# Editing a minibinder against dynein light chain

The target was a dynein light chain from flowering plants (Mesangiospermae), and the sequence used may represent one domain of the protein. Its binding site centred on a β-strand available for backbone pairing, together with neighbouring strands, loops and part of a helix.

Target sequence: MLEGKAMVEDTDMPAKMQAQAMAAASRALDRFDVLDCRSIAAHIKKEFDTIHGPGWQCVVGSSFGCYFTHSKGSFIYFRLESLRFLIFKGAAA

Starting binder, 94 residues: MSKFKNIEELNLVALIVGDGGVDNLYAILQSKKYPDKSLYFEIPEPSEKIKDKMNMLNSDEPVSEEEIEKAFEEVQDEIIEIAKKILEEEEEEQ

Every structure and binding outcome here was computed; none was measured.

In the starting model, the binder's first strand paired with the target through backbone hydrogen bonds, running from binder Val13, Leu15 and Val17 to target Thr69, Tyr67 and Gly65. The binder's helices packed around target Tyr67, Phe68 and Thr69, while its second and third strands met target Gln57. Each variant was made by editing the best binder so far, called the reference, and was compared with it.

## 1. Aspartate 19 to phenylalanine, proline 35 to leucine

Together, these loop edits were predicted to diminish binding greatly. Binder Asp19 had grazed target Ser62 and Ser63, while binder Pro35 had rested on target Pro54 and made a backbone hydrogen bond with Gly55. The variant could not be placed reliably on the target, and neither edit could be blamed alone. The starting design remained the reference.

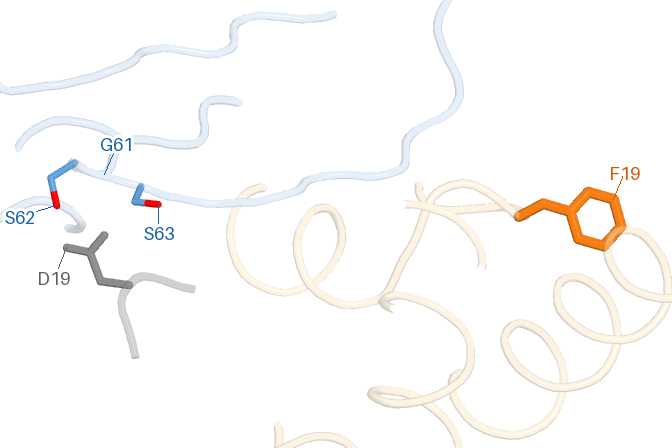
Aspartate 19 to phenylalanine is overlaid on the reference pose near target Ser62 and Ser63, with the old side chain gray, the new one orange and target residues blue. In every panel, a dashed line is a polar contact in that particular model; a bond that most other predictions lack is treated as absent in the text.

## 2. Aspartate 19 to glutamate, glutamate 65 to glutamine

This pair was expected to help and gave the new reference. Binder Glu19 packed against target Ser63, perhaps because it reached farther than aspartate. In the second helix, binder Gln65 brushed target Phe68, Thr69 and His70, where glutamate had brushed only His70. Binder Gln30 also gained a hydrogen bond to target Gln57. The edits' contributions could not be separated.

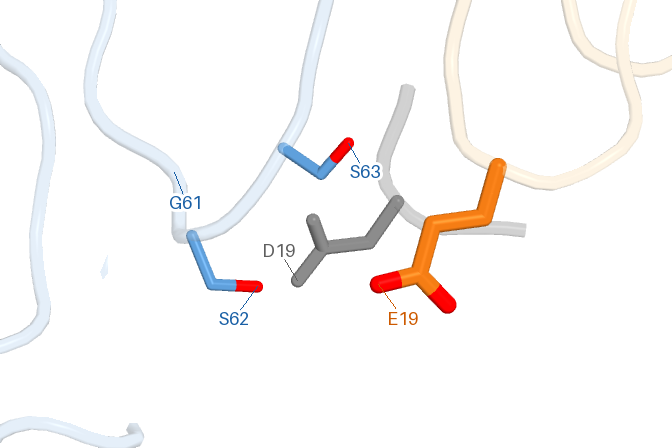
Aspartate 19 to glutamate is shown beside target Gly61, Ser62 and Ser63.

## 3. Isoleucine 28 to threonine, isoleucine 68 to methionine

These edits were expected to hurt severely and were dropped. Binder Ile28, in the second strand, had packed against target Gln57, and binder Ile68, in the second helix, against target Tyr67 and Thr69. No dependable complex emerged, possibly because one or both sites relied on isoleucine's nonpolar, branched shape.

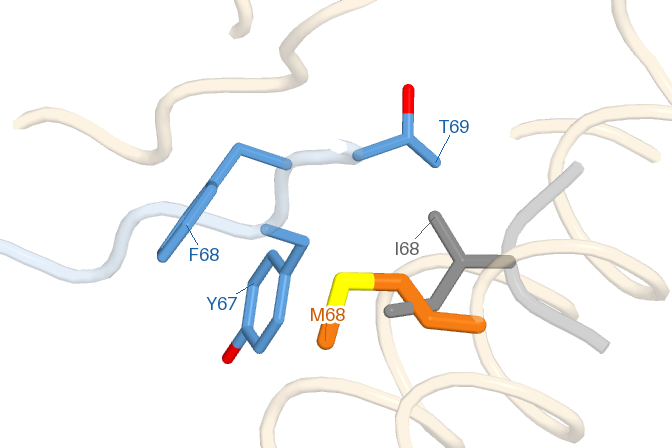
Isoleucine 68 to methionine appears with target Tyr67, Phe68 and Thr69.

## 4. Isoleucine 16 to histidine

Histidine at this first-strand position was predicted to diminish binding, so isoleucine stayed. Binder Ile16 had lain against target Val59, Phe64 and Cys66; histidine lost the Phe64 contact. A flat, polar ring probably suited this hydrophobic patch less well.

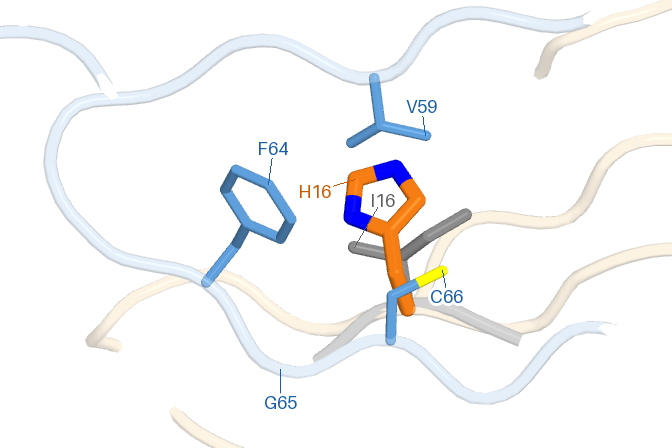
Isoleucine 16 to histidine is drawn with target Val59, Phe64 and Cys66.

## 5. Leucine 12 to methionine

This edit was predicted to leave binding about the same and was not adopted. Either side chain, on the binder's first strand, only skimmed target Thr69, which may explain the tolerance. Elsewhere, binder Val17 gained packing with target Gly65, and binder Phe72 lost packing with target Tyr67.

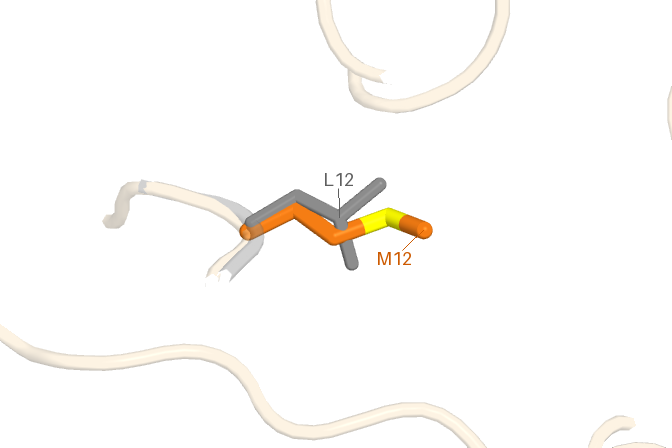
Leucine 12 to methionine is shown with no target residue near enough to draw.

## 6. Valine 17 to leucine, glutamine 30 to histidine

The combination was expected to hurt and was set aside. Binder Leu17 kept the backbone bond to target Gly65 and added packing there. In the second strand, however, binder His30 merely grazed target Gly55 and Gln57, giving up glutamine's hydrogen bond to Gln57. Binder Ile68 also lost its packing with target Tyr67. Either edit could have been responsible.

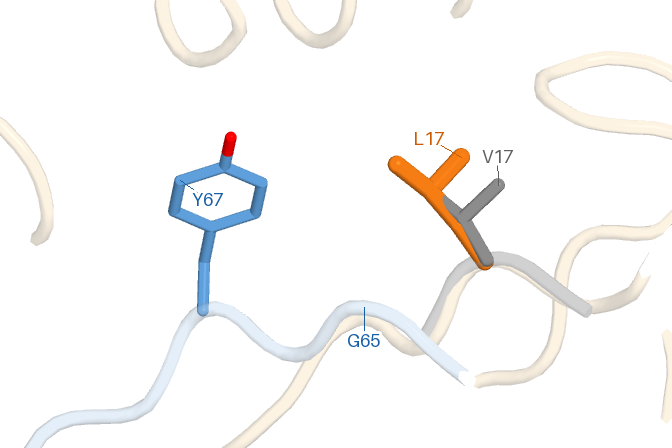
Valine 17 to leucine appears beside target Gly65 and Tyr67.

## 7. Asparagine 58 to aspartate

Aspartate in the first helix was expected to make little difference, and the reference stood. Like asparagine, binder Asp58 packed against target Tyr67 and hydrogen-bonded to it through backbone and side chain. Their similar shapes apparently mattered more than the added charge.

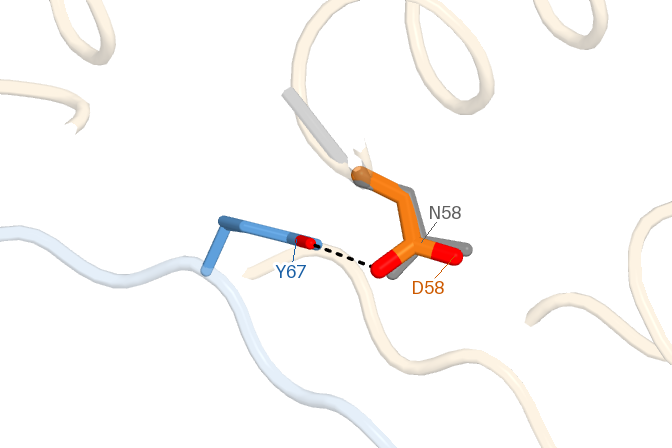
Asparagine 58 to aspartate is shown with target Tyr67.

## 8. Valine 13 to phenylalanine, phenylalanine 72 to leucine

These edits were predicted to diminish binding sharply and were discarded. Binder Val13 had paired with target Thr69 and packed against Phe88; binder Phe72, in the second helix, had covered target Tyr67, Phe68 and Thr69. The variant had no reliable placement. Crowding at position 13 and reduced packing at 72 were both plausible causes.

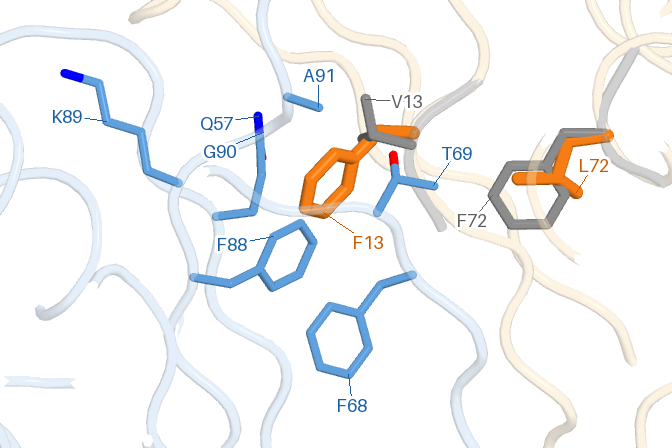
Valine 13 to phenylalanine and phenylalanine 72 to leucine are overlaid on the reference pose near target Phe68, Thr69 and Phe88.

## 9. Valine 17 to glutamine

Glutamine was predicted to boost binding and was carried into the reference. Binder Gln17 kept valine's backbone bond to target Gly65, while binder Val63, in a loop, gained packing with target Tyr67. The edited residue made no new contact, so its own interactions did not explain the gain.

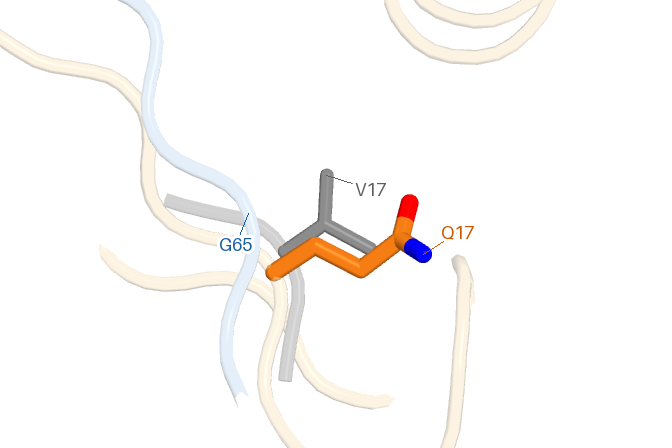
Valine 17 to glutamine is drawn beside target Gly65.

## 10. Glutamine 17 to leucine

Leucine at the same position was expected to hurt, and glutamine was retained. Binder Leu17 preserved the backbone bond and added packing with target Gly65, but binder Val63 lost its packing with target Tyr67. Extra nonpolar contact at position 17 seemed not to compensate for changes elsewhere.

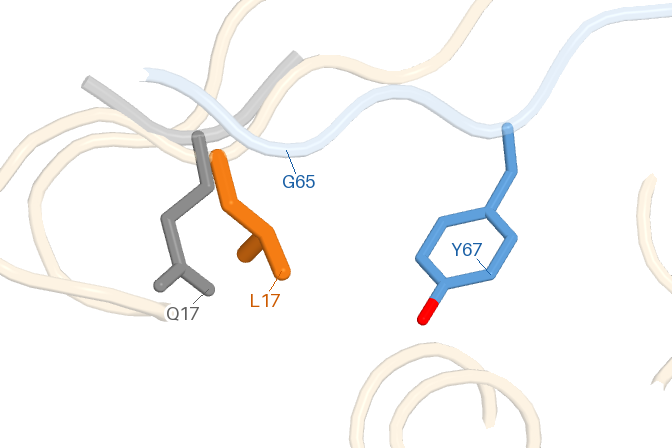
Glutamine 17 to leucine appears with target Gly65 and Tyr67.

## 11. Leucine 15 to phenylalanine, glutamine 17 to threonine

Predicted to diminish binding, these first-strand edits were not kept. Both positions held their backbone pairing, and binder Thr17 added a hydrogen bond to the backbone of target Gly65. Binder Glu69 gained packing with target Thr69, and binder Gln30 switched its hydrogen bond from target Gln57 to the Gly55 backbone. Meanwhile, binder Pro35 lost its bond to target Gly55, and binder Val63 its packing with target Tyr67. The losses may have outweighed the gains.

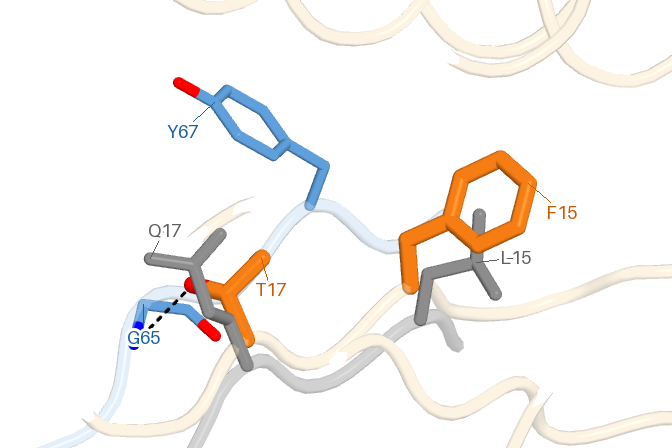
Leucine 15 to phenylalanine and glutamine 17 to threonine are shown with target Gly65 and Tyr67.

## 12. Alanine 14 to threonine

This single edit was expected to hurt badly and was rejected. Binder Ala14, within the paired strand, had packed against target Phe68 and Phe88. With threonine, no trustworthy complex was obtained, suggesting that these aromatic rings accommodated a methyl group better than a larger, polar side chain.

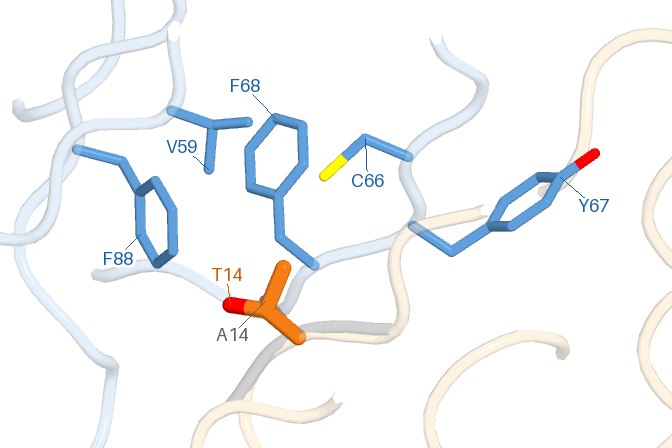
Alanine 14 to threonine is drawn with target residues including Phe68 and Phe88.

## 13. Tyrosine 40 to phenylalanine, leucine 57 to valine

The pair was predicted to diminish binding, leaving the reference unchanged. In the third strand, binder Tyr40 had brushed target Cys58 and Val59, whereas phenylalanine made no consistent contact. Binder Val57 kept leucine's backbone bond and packing with target Tyr67, but that tyrosine lost packing from binder Met54 and hydrogen bonds from binder Asn58. Valine, a poorer helix former, might have disturbed the first helix, though it was not tested alone.

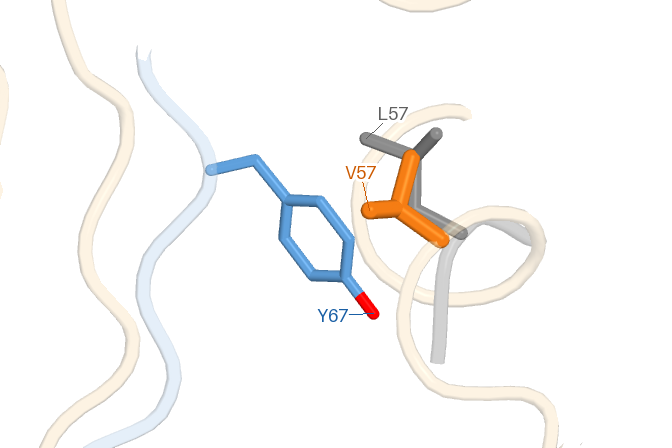
Leucine 57 to valine appears beside target Tyr67.

## 14. Leucine 12 to lysine, alanine 14 to threonine

Together these edits were expected to hurt severely, and neither was kept. Binder Leu12 had only skimmed target Thr69, while binder Ala14 had sat against target Phe68 and Phe88. The variant could not be positioned with confidence. Threonine alone had done the same in variant 12, so lysine's effect remained unknown.

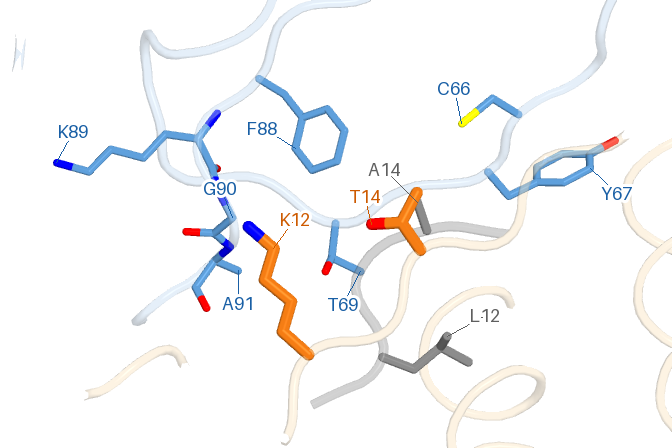
Leucine 12 to lysine and alanine 14 to threonine are overlaid on the reference pose near target Thr69 and Phe88.

## 15. Alanine 14 to serine

Serine was predicted to diminish binding greatly, so alanine stayed. Where binder Ala14 had packed against target Phe68 and Phe88, serine yielded no reliable complex. Because serine lacks threonine's branch, branching could not explain both results. More likely, a hydroxyl was too polar or too large for this site.

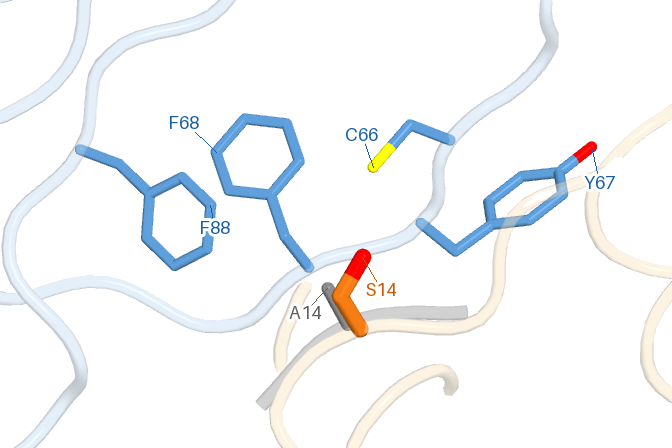
Alanine 14 to serine is overlaid on the reference pose near target Phe68 and Phe88.

## 16. Isoleucine 68 to phenylalanine

This second-helix edit was expected to hurt greatly and was dropped. The binder's new ring kept isoleucine's packing with target Tyr67 and Thr69 and also reached target Phe68. However, binder Val63 lost its packing with target Tyr67, and binder Gln65 its hydrogen bond to the backbone of target Phe68. The added bulk may have displaced these neighbours.

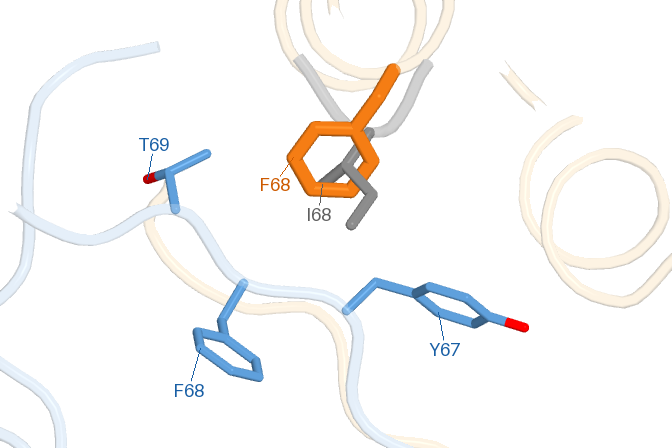
Isoleucine 68 to phenylalanine is shown with target Tyr67, Phe68 and Thr69.

## 17. Isoleucine 28 to asparagine, leucine 57 to glutamate

These polar replacements were predicted to diminish binding and were not adopted. Binder Asn28 exchanged packing with target Gln57 for a hydrogen bond, while binder Gln30 lost its own bond there. Binder Glu57 kept the backbone bond and packing with target Tyr67, which gained packing from binder Met56 but lost hydrogen bonds from binder Asn58. The new contacts seemed to be poor substitutes, although neither edit was isolated.

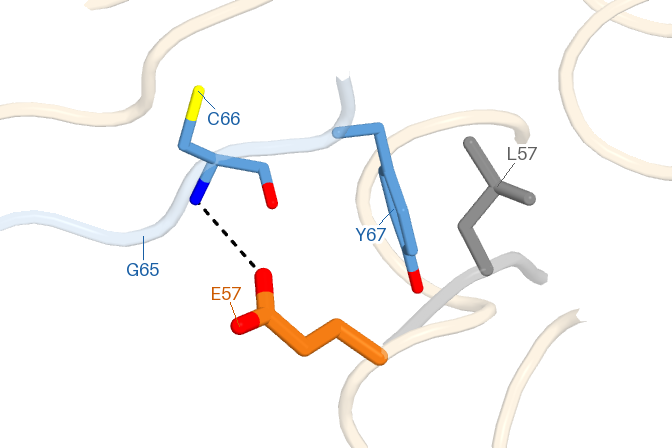
Leucine 57 to glutamate appears near target Gly65, Cys66 and Tyr67, with the old binder overlaid on the new pose.

## 18. Valine 13 to tyrosine, glutamine 30 to asparagine

Expected to hurt severely, this combination was discarded. Binder Val13 had paired with target Thr69 and packed against Phe88, and binder Gln30 had hydrogen-bonded to target Gln57. No dependable placement was found. As in variant 8, a ring at position 13 may have crowded the interface, but the shorter amide at 30 could also have contributed.

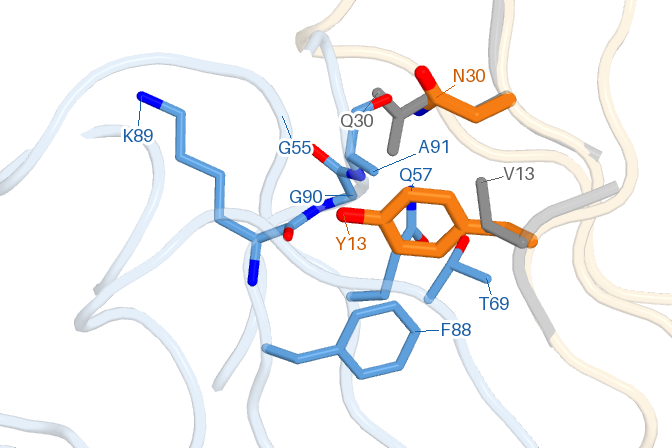
Valine 13 to tyrosine and glutamine 30 to asparagine are overlaid on the reference pose near target Gln57, Thr69 and Phe88.

## 19. Aspartate 36 to glutamate, glutamate 69 to arginine

These edits were predicted to boost binding, and both entered the reference. Binder Asp36, in a loop, had only grazed target Lys45, Pro54 and Gly55; glutamate hydrogen-bonded through its backbone to Lys45. In the second helix, binder Glu69 had brushed target Thr69, whereas arginine packed against target Ala93. Binder Val13 also gained packing with target Gly90. Firmer peripheral contacts may explain the gain, with neither edit credited alone.

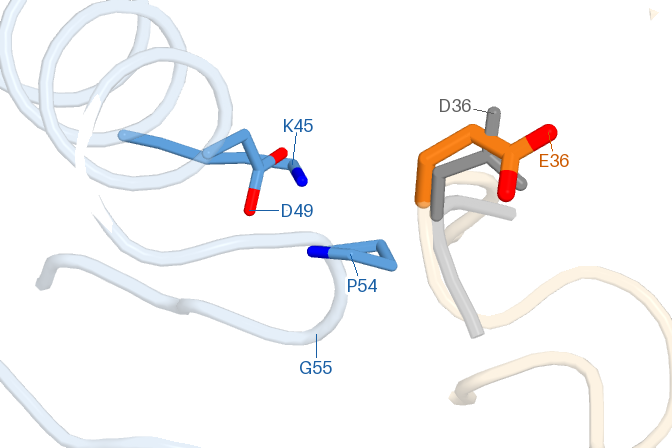
Aspartate 36 to glutamate is drawn with target Lys45, Asp49, Pro54 and Gly55.

## The resulting design

Variant 19 was the best overall and was predicted to bind far better than the start. It carried valine 17 to glutamine, aspartate 19 to glutamate, aspartate 36 to glutamate, glutamate 65 to glutamine and glutamate 69 to arginine.

Final binder: MSKFKNIEELNLVALIQGEGGVDNLYAILQSKKYPEKSLYFEIPEPSEKIKDKMNMLNSDEPVSQEEIRKAFEEVQDEIIEIAKKILEEEEEEQ

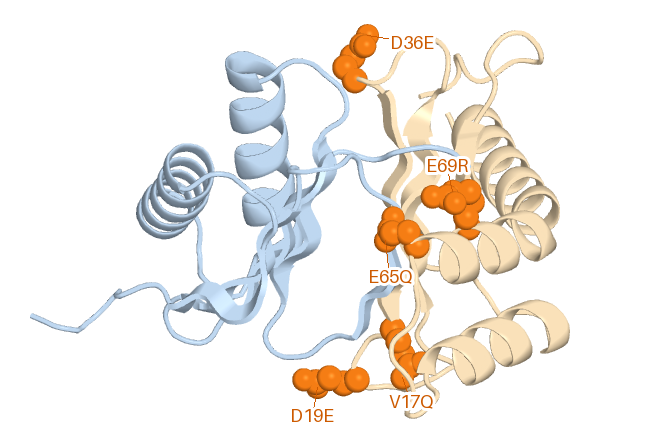
The whole final complex shows the target in pale blue and the binder in pale orange, with side chains that differ from the start as orange spheres.

## What this target wanted from a binder

The predictions favored a strand paired through binder positions 13, 15 and 17 with target Thr69, Tyr67 and Gly65. Single edits gave the clearest side-chain preferences: small, nonpolar alanine at 14, facing the target's aromatic rings; hydrophobic isoleucine over histidine at 16; and glutamine over valine or leucine at 17.

Around target Tyr67, the favored binder supplied packing from Met54, Leu57, Val63, Ile68 and Phe72, plus hydrogen bonds from position 58, where asparagine and aspartate served similarly. Binder Ile28, Gln30 and Ser38 engaged target Gln57. Glutamates at binder positions 19 and 36, glutamine at 65 and arginine at 69 were favored, though only as parts of paired edits.

The predictions argued against a hydroxyl at binder position 14, phenylalanine at 68 and, less certainly, aromatic rings at 13. Overall, they favored snug nonpolar side chains at the centre and longer polar ones at the edges, and disfavored several edits that added a contact while neighbours lost theirs.